Nanobody substitutions against a PIN-domain protein

The surface covered by this nanobody was mostly helical, with a few loop residues, and mixed hydrophobic side chains with charged and polar ones. It belonged to a PIN-domain nucleic acid-binding protein from Thermoprotei. All structures and binding outcomes here came from computation, and none was measured.

Target sequence: MRVVVDASVVVKWAVPEPYSQEARKLRNDHLLGRVKAVAPPCLWLEVASALREYVIRGVLPNDKALTAAELLYQTEVEIEEVDPRQVLATALKHGVTTYDAAYVYLAEKHNTLLYTADEKLLKHPKARHIKDY

Starting nanobody: QVQLQESGGGLVQAGGSLRLSCAVSGSIFRVYDTDWYRQAPGKQRELVASLGYLGSKDYADSVKGRFTITRDNAKNTVYLQMNSLKPEDTAVYYCHALIEDSSGGGRIRFYWGQGTQVTVSS

The two are predicted to dock like this:
Amino acid sequence: MRVVVDASVVVKWAVPEPYSQEARKLRNDHLLGRVKAVAPPCLWLEVASALREYVIRGVLPNDKALTAAELLYQTEVEIEEVDPRQVLATALKHGVTTYDAAYVYLAEKHNTLLYTADEKLLKHPKARHIKDY
Amino acid sequence: QVQLQESGGGLVQAGGSLRLSCAVSGSIFRVYDTDWYRQAPGKQRELVASLGYLGSKDYADSVKGRFTITRDNAKNTVYLQMNSLKPEDTAVYYCHALIEDSSGGGRIRFYWGQGTQVTVSS
């Protein structure tokens, strides 16, 4: 079974935050082959951006943020290319940014759930808050 | 080759305690995340306890307050202290760790241990 994950979930696999237990349960199910975590190509830049914010806010030292990025990459989330024209159509349909629409598009394409901790995405019928994993 | 070896399993009466160890050996540079899983007969393998690289600890609801995960970095060993054991804790317990090995350019990979049996009699 495929599930779509965004950076708000993936970062919780390495950084202690609210709902990290639920997020790591999803990571472990992915590693066990019970689910297949899928995301658009922008995932890793968004993860890097989130880790950079933790460094700026004094949550992580530089070296630990770099190591966390490598750890997260090694989970081998399946990166699926998206057709930009279909992503645009999805963005216009749901009134979301094109970056958010890439995740929504994959969830619709695979007829599966998008797990997120981002409140903006929870409006979508296929989105679930990671706390409910 | 990197290897994980669990030890400390066995037979114990309900209410008793066991301490499981997961020792990492081989050409390693660093151990990152370490988890304990268990699998009872006829059931799927489930997460029991998790110790994140940055120190977070997580436990399954069924074991919270009874089990404690700890790490000894000098020995490259992770422990699971299991107190107030119940017959439903009977399972094979597996160590699972994200390890940076020192061979092949320092790759970071997940490894499984062989498992150790825990049997809790009523």

Numbering ran sequentially along each chain, without an antibody scheme. Every substitution was in the nanobody, and each step was compared with the parent, meaning the best design up to that point. The starting design could not be placed on the target with confidence.

1. Variant p.Asp33Leu, assessed against the target, gave a predicted loss in affinity. It replaced a CDR1 carboxylate with a hydrophobic side chain. Neither version had a reliable pose, so no particular contact could be blamed, and Asp33 stayed.

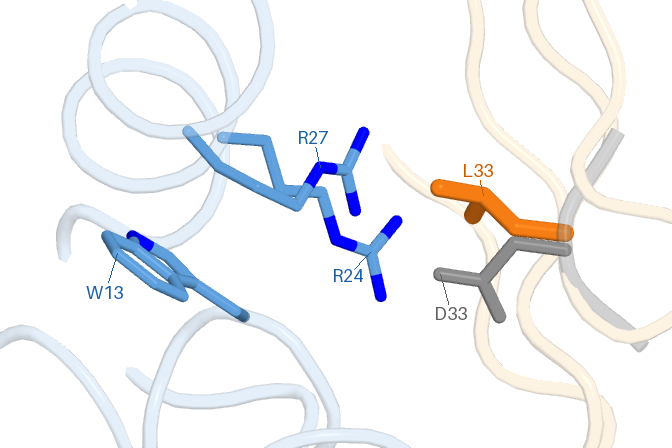
The p.Asp33Leu site with target Trp13, Arg24 and Arg27, showing the old side chain in gray, the new one in orange and target residues in blue. Here and below, any dashes link polar atoms that lie close in one sampled model; the description keeps to bonds found in a majority of the models.

2. The pair p.Leu54Ile and p.Ser56Asn was predicted to underperform the parent. These CDR2 substitutions moved a branch closer to the backbone and swapped a hydroxyl for an amide. Placement remained uncertain, leaving no contacts to explain the result, and both were dropped.

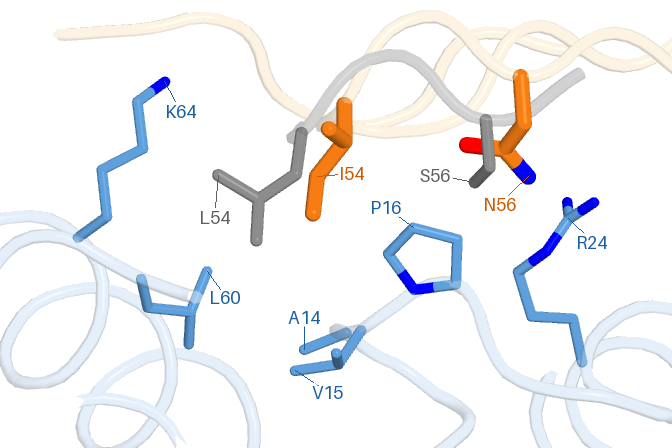
Substitutions p.Leu54Ile and p.Ser56Asn with target Val15, Pro16, Arg24, Leu60 and Lys64.

3. For p.Ile108Leu, the predicted call was enhanced binding. A confident pose emerged, with this CDR3 leucine resting against target Leu71, Gln74 and Thr75. Leucine branches farther from the backbone than isoleucine, which may have suited that helical surface, though there was no dependable earlier pose for comparison. This became the parent.

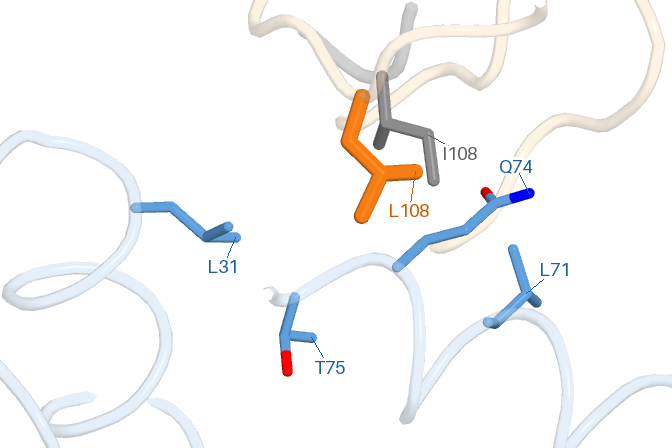
Substitution p.Ile108Leu with target Leu31, Leu71, Gln74 and Thr75, the old binder overlaid on the new pose.

4. Combining p.Asp33Tyr with p.Leu108Phe brought a large loss in predicted affinity. In the parent, Asp33 formed salt bridges with target Arg24 and Arg27, while Leu108 lay against Leu71, Gln74 and Thr75. With aromatic rings at both positions, the pose became unreliable. Lost charge pairing or excess bulk could have been responsible, and neither substitution was kept.

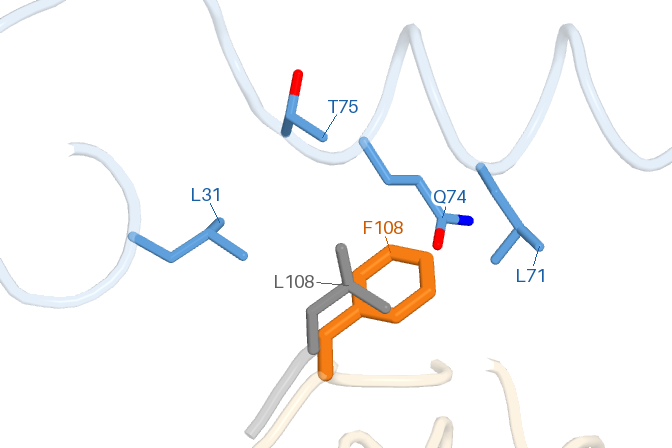
Substitution p.Leu108Phe with target Leu31, Leu71, Gln74 and Thr75, the variant overlaid on the earlier design's pose.

5. Together, p.Tyr32Phe and p.Ser56Asp outperformed the parent in the prediction. In CDR1, Tyr32 had contacted target Leu71, and without the hydroxyl the ring also reached Ala14 and Arg27. In CDR2, Asp56 kept serine's contact with target Pro16 and turned its hydrogen bond to Arg24 into a salt bridge, while the nanobody's Asp33 and Asp58 lost theirs to that arginine. Either better ring burial or the new charge pairing might have helped. Both substitutions were carried forward.

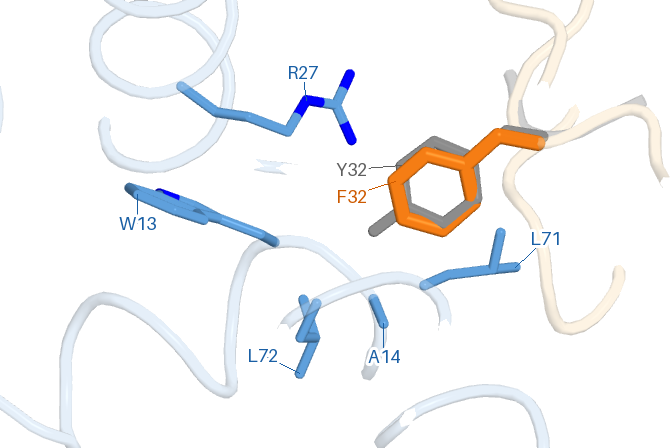
Substitution p.Tyr32Phe with target Trp13, Ala14, Arg27, Leu71 and Leu72.

6. With p.Leu54Trp, binding was predicted to be much weaker. Leu54 had nestled among target Val15, Pro16, Leu60 and Lys64. Tryptophan lost Val15 but reached Ala14 and Ala68 and hydrogen-bonded to the Ala14 backbone, while the nanobody's Tyr53 lost Ala68. The added contacts did not pay off, perhaps because the site suited leucine's size and shape and the indole displaced its neighbor. Leu54 stayed.

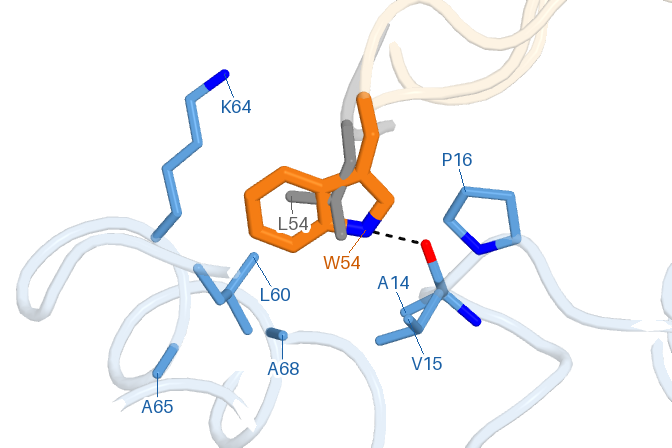
Substitution p.Leu54Trp with target Ala14, Val15, Pro16, Leu60, Lys64 and Ala68.

7. Variant p.Leu54Arg, p.Arg107Lys and p.Phe110Tyr showed a loss in predicted affinity. It also adopted a different pose. Residue 54 left its largely hydrophobic site for target Gln21. In CDR3, residue 107 traded a salt bridge with target Glu76 for a hydrogen bond to the Gly58 backbone, and residue 110 moved from Asn28, Leu31 and Leu32 to Ala14. Making two hydrophobic contact residues more polar may have undermined the old arrangement, but no single cause was isolated. The set was discarded.

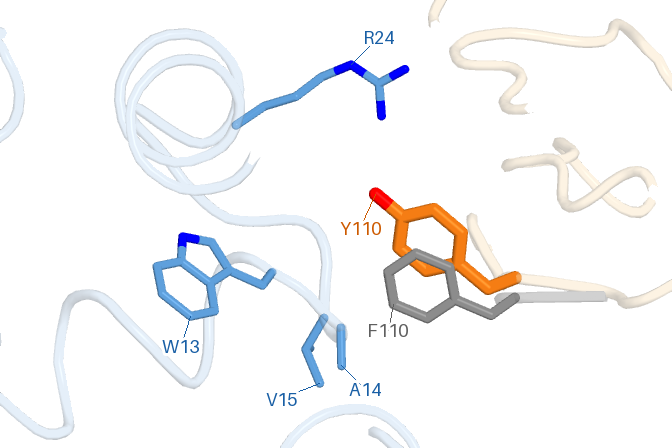
Substitution p.Phe110Tyr with target Trp13, Ala14, Val15 and Arg24, the old binder overlaid on the new pose.

8. Substitution p.Leu108Gln was predicted to fall far short of the parent. Leu108 had been lying against target Gln74 and Thr75, and with a polar amide of similar size in its place, no trustworthy pose remained. Alongside step 3, this suggested that the position needed both leucine's nonpolar character and its shape. The leucine was retained.

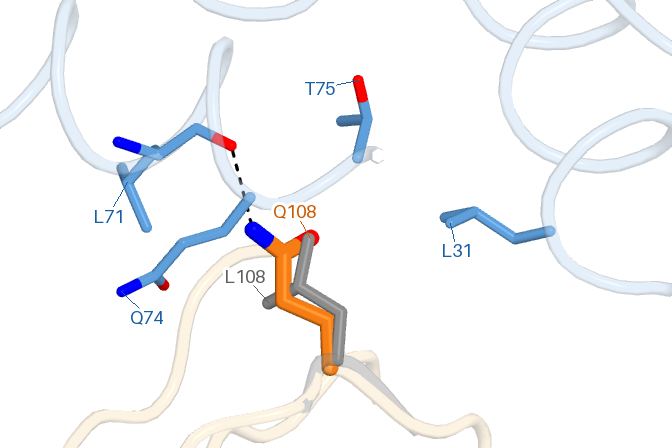
Substitution p.Leu108Gln with target Leu31, Leu71, Gln74 and Thr75.

9. The call on p.Gly52Pro, p.Tyr53Ser and p.Leu108Arg was sharply reduced predicted binding. In the parent's CDR2, Gly52 had only grazed target Arg24 and Tyr53 had covered Thr67, Ala68 and Leu71, while Leu108 in CDR3 met Gln74 and Thr75. The variant could not be placed reliably. A stiffened backbone, a missing ring and a charge at position 108 were all plausible causes, and none was carried on.

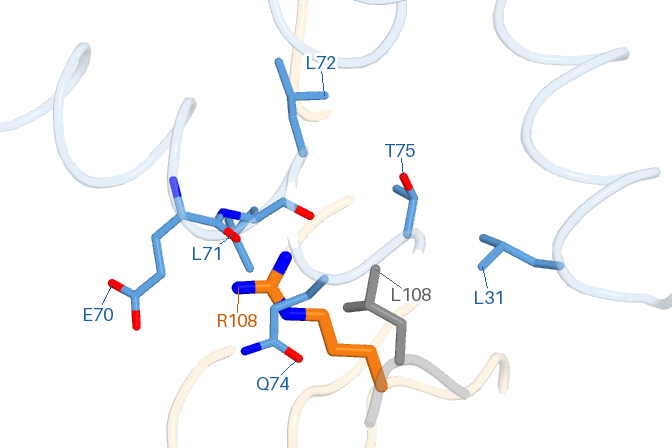
Substitution p.Leu108Arg with target Glu70, Leu71, Gln74 and Thr75, the variant overlaid on the earlier design's pose.

10. Variant p.Asp56Met left predicted affinity about unchanged. Methionine gave up the salt bridge to target Arg24 but lay along Pro16, Ser20 and Arg24. Meanwhile, the nanobody's Asp33 and Asp58 regained their salt bridges to Arg24, and Phe32 reached target Trp13. Those gains may have compensated, implying that the charge at position 56 was dispensable with other acids nearby. The parent kept Asp56.

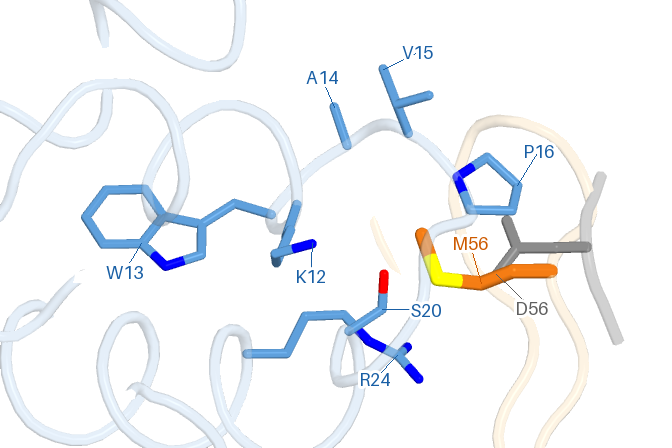
Substitution p.Asp56Met with target Pro16, Ser20 and Arg24.

11. Against the parent, p.Glu100Leu came out ahead in the prediction. This CDR3 glutamate had touched target Leu71 while sitting close to Glu70, another negative charge. Leucine kept Leu71 and added Gln74, so it probably both relieved repulsion and improved packing. Elsewhere, Phe32 gained target Trp13, Leu98 gained Arg27, and Tyr53 hydrogen-bonded to the Lys64 backbone. This became the parent.

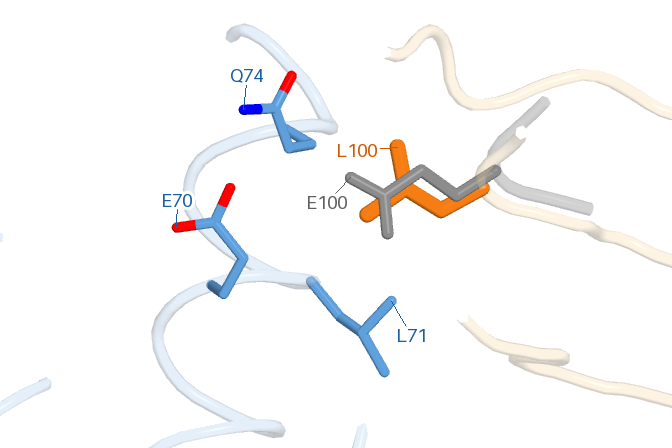
Substitution p.Glu100Leu with target Glu70, Leu71 and Gln74.

12. For p.Phe29Ser, the prediction was essentially no effect on binding. Neither side chain at this CDR1 position made a persistent contact with the target, which likely explained why losing a whole ring mattered so little. The parent was unchanged.

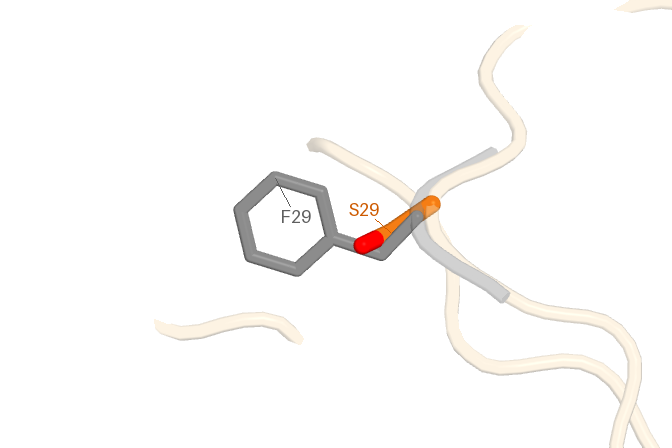
Substitution p.Phe29Ser, with no target residue close enough to draw.

13. Pairing p.Leu54Phe with p.Leu100Met gave a loss in predicted affinity. Phe54 kept leucine's partners and added target Ala14 and Ala68. Met100 added Glu70 to Leu71 and Gln74, and Leu108 gained Leu71. However, Phe32 lost target Arg27, and Tyr53 lost both Ala68 and its hydrogen bond to the Lys64 backbone. As in step 6, a ring at position 54 may have crowded Tyr53, though methionine's share was unknown. Both were dropped.

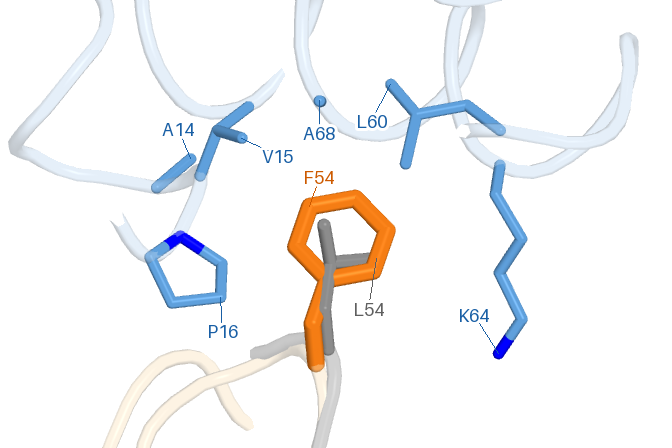
Substitution p.Leu54Phe with target Ala14, Val15, Pro16, Leu60, Lys64 and Ala68.

14. Substitution p.Leu100Val was expected to bind less well than the parent. The shorter valine still touched target Gln74 but no longer reached Leu71. Since both side chains are uncharged, the position seemed to reward reach as well as freedom from repulsion by Glu70. Leu100 stayed.

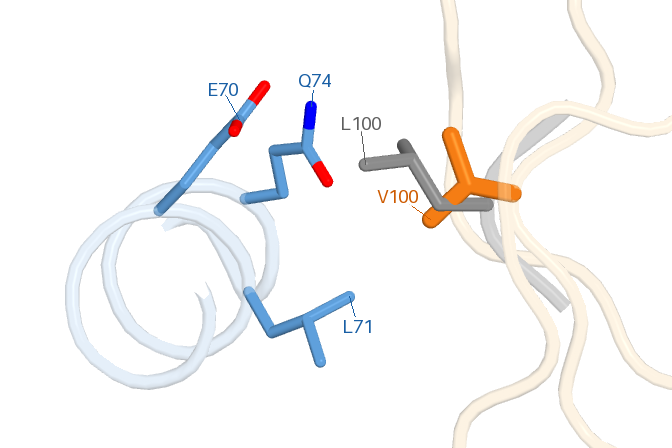
Substitution p.Leu100Val with target Glu70, Leu71 and Gln74.

15. With p.Arg30Pro, p.Tyr53Gly and p.Leu54Val, predicted binding fell steeply. In CDR1, Arg30 had leaned on target Thr67, whereas proline only brushed Leu71. Gly53 held none of tyrosine's contacts with Lys64, Thr67, Ala68 and Leu71, and Val54 kept Leu60 and Lys64 but lost Val15 and Pro16. The nanobody's Asp58 also lost a hydrogen bond to target Gln21, and Leu100 lost Leu71. Removing so much side-chain volume probably hollowed out the interface, although the blame could not be divided. The set was rejected.

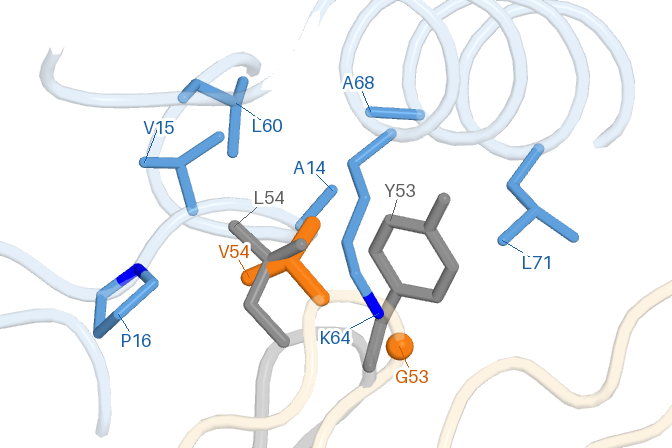
Substitutions p.Leu54Val and p.Tyr53Gly with target Val15, Pro16, Leu60, Lys64, Ala68 and Leu71.

16. Variant p.Phe29Ser, p.Gly52His and p.Tyr53Leu gave a predicted gain in affinity. Where glycine had hardly met target Arg24, His52 lay against it and formed a hydrogen bond. Leu53 kept Ala68 and Leu71, giving up Thr67 and the hydrogen bond to the Lys64 backbone. Ser29 still made no lasting contact and had been neutral alone in step 12, so the gain probably came from CDR2, where the two substitutions were not separated. All three were kept.

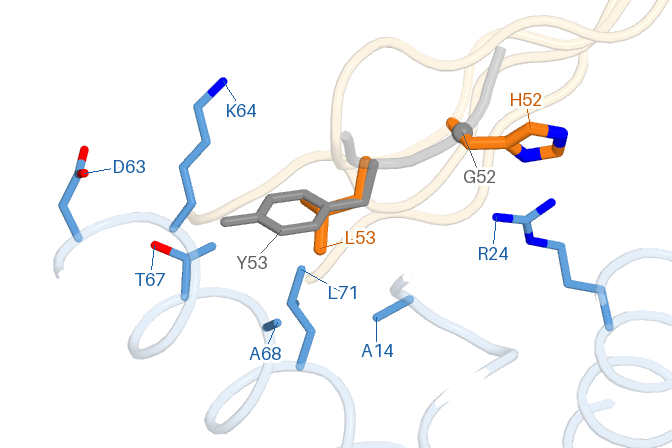
Substitutions p.Tyr53Leu and p.Gly52His with target Arg24, Lys64, Thr67, Ala68 and Leu71.

The design from step 16 was the best overall, with a confidently modelled interface and far better predicted binding than the start. It carried p.Phe29Ser, p.Tyr32Phe, p.Gly52His, p.Tyr53Leu, p.Ser56Asp, p.Glu100Leu and p.Ile108Leu.

Final nanobody: QVQLQESGGGLVQAGGSLRLSCAVSGSISRVFDTDWYRQAPGKQRELVASLHLLGDKDYADSVKGRFTITRDNAKNTVYLQMNSLKPEDTAVYYCHALILDSSGGGRLRFYWGQGTQVTVSS

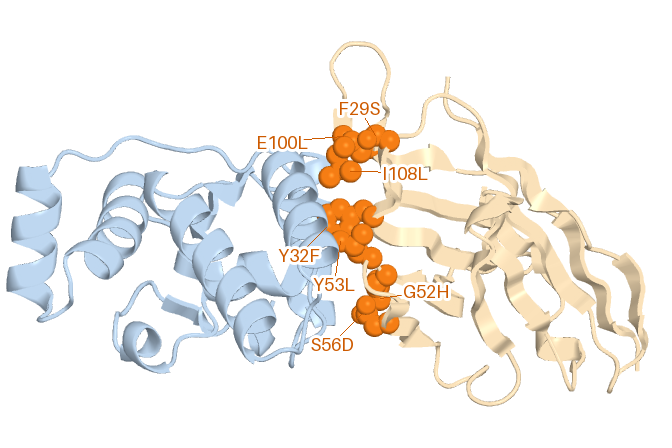
The whole final complex, with the target in pale blue, the binder in pale orange and side chains that differ from the start as orange spheres.

For this target, the predictions favored hydrophobic cover around its Leu71, supplied by the nanobody's Phe32, Leu53, Leu100 and Leu108. Leucine was the preferred residue at 100 and 108, and also at 54, which fitted among target Val15, Pro16, Leu60 and Lys64. The nanobody's Leu98 and Phe110 extended the cover to target Leu31, though neither was tested alone.

The favored design also met the target's charges with complementary partners: Asp33 for Arg27, Asp56 and Asp58 plus a hydrogen-bonding His52 for Arg24, and Arg30 for Glu70. Position 56 tolerated methionine, and position 29 needed no ring. The predictions argued against an acid or a short side chain at 100, a polar residue at 108 and a bulky ring at 54. Less certainly, because the evidence came from combined substitutions or uncertain poses, they also disfavored shrinking residue 53 to serine or glycine and removing the charge at 33.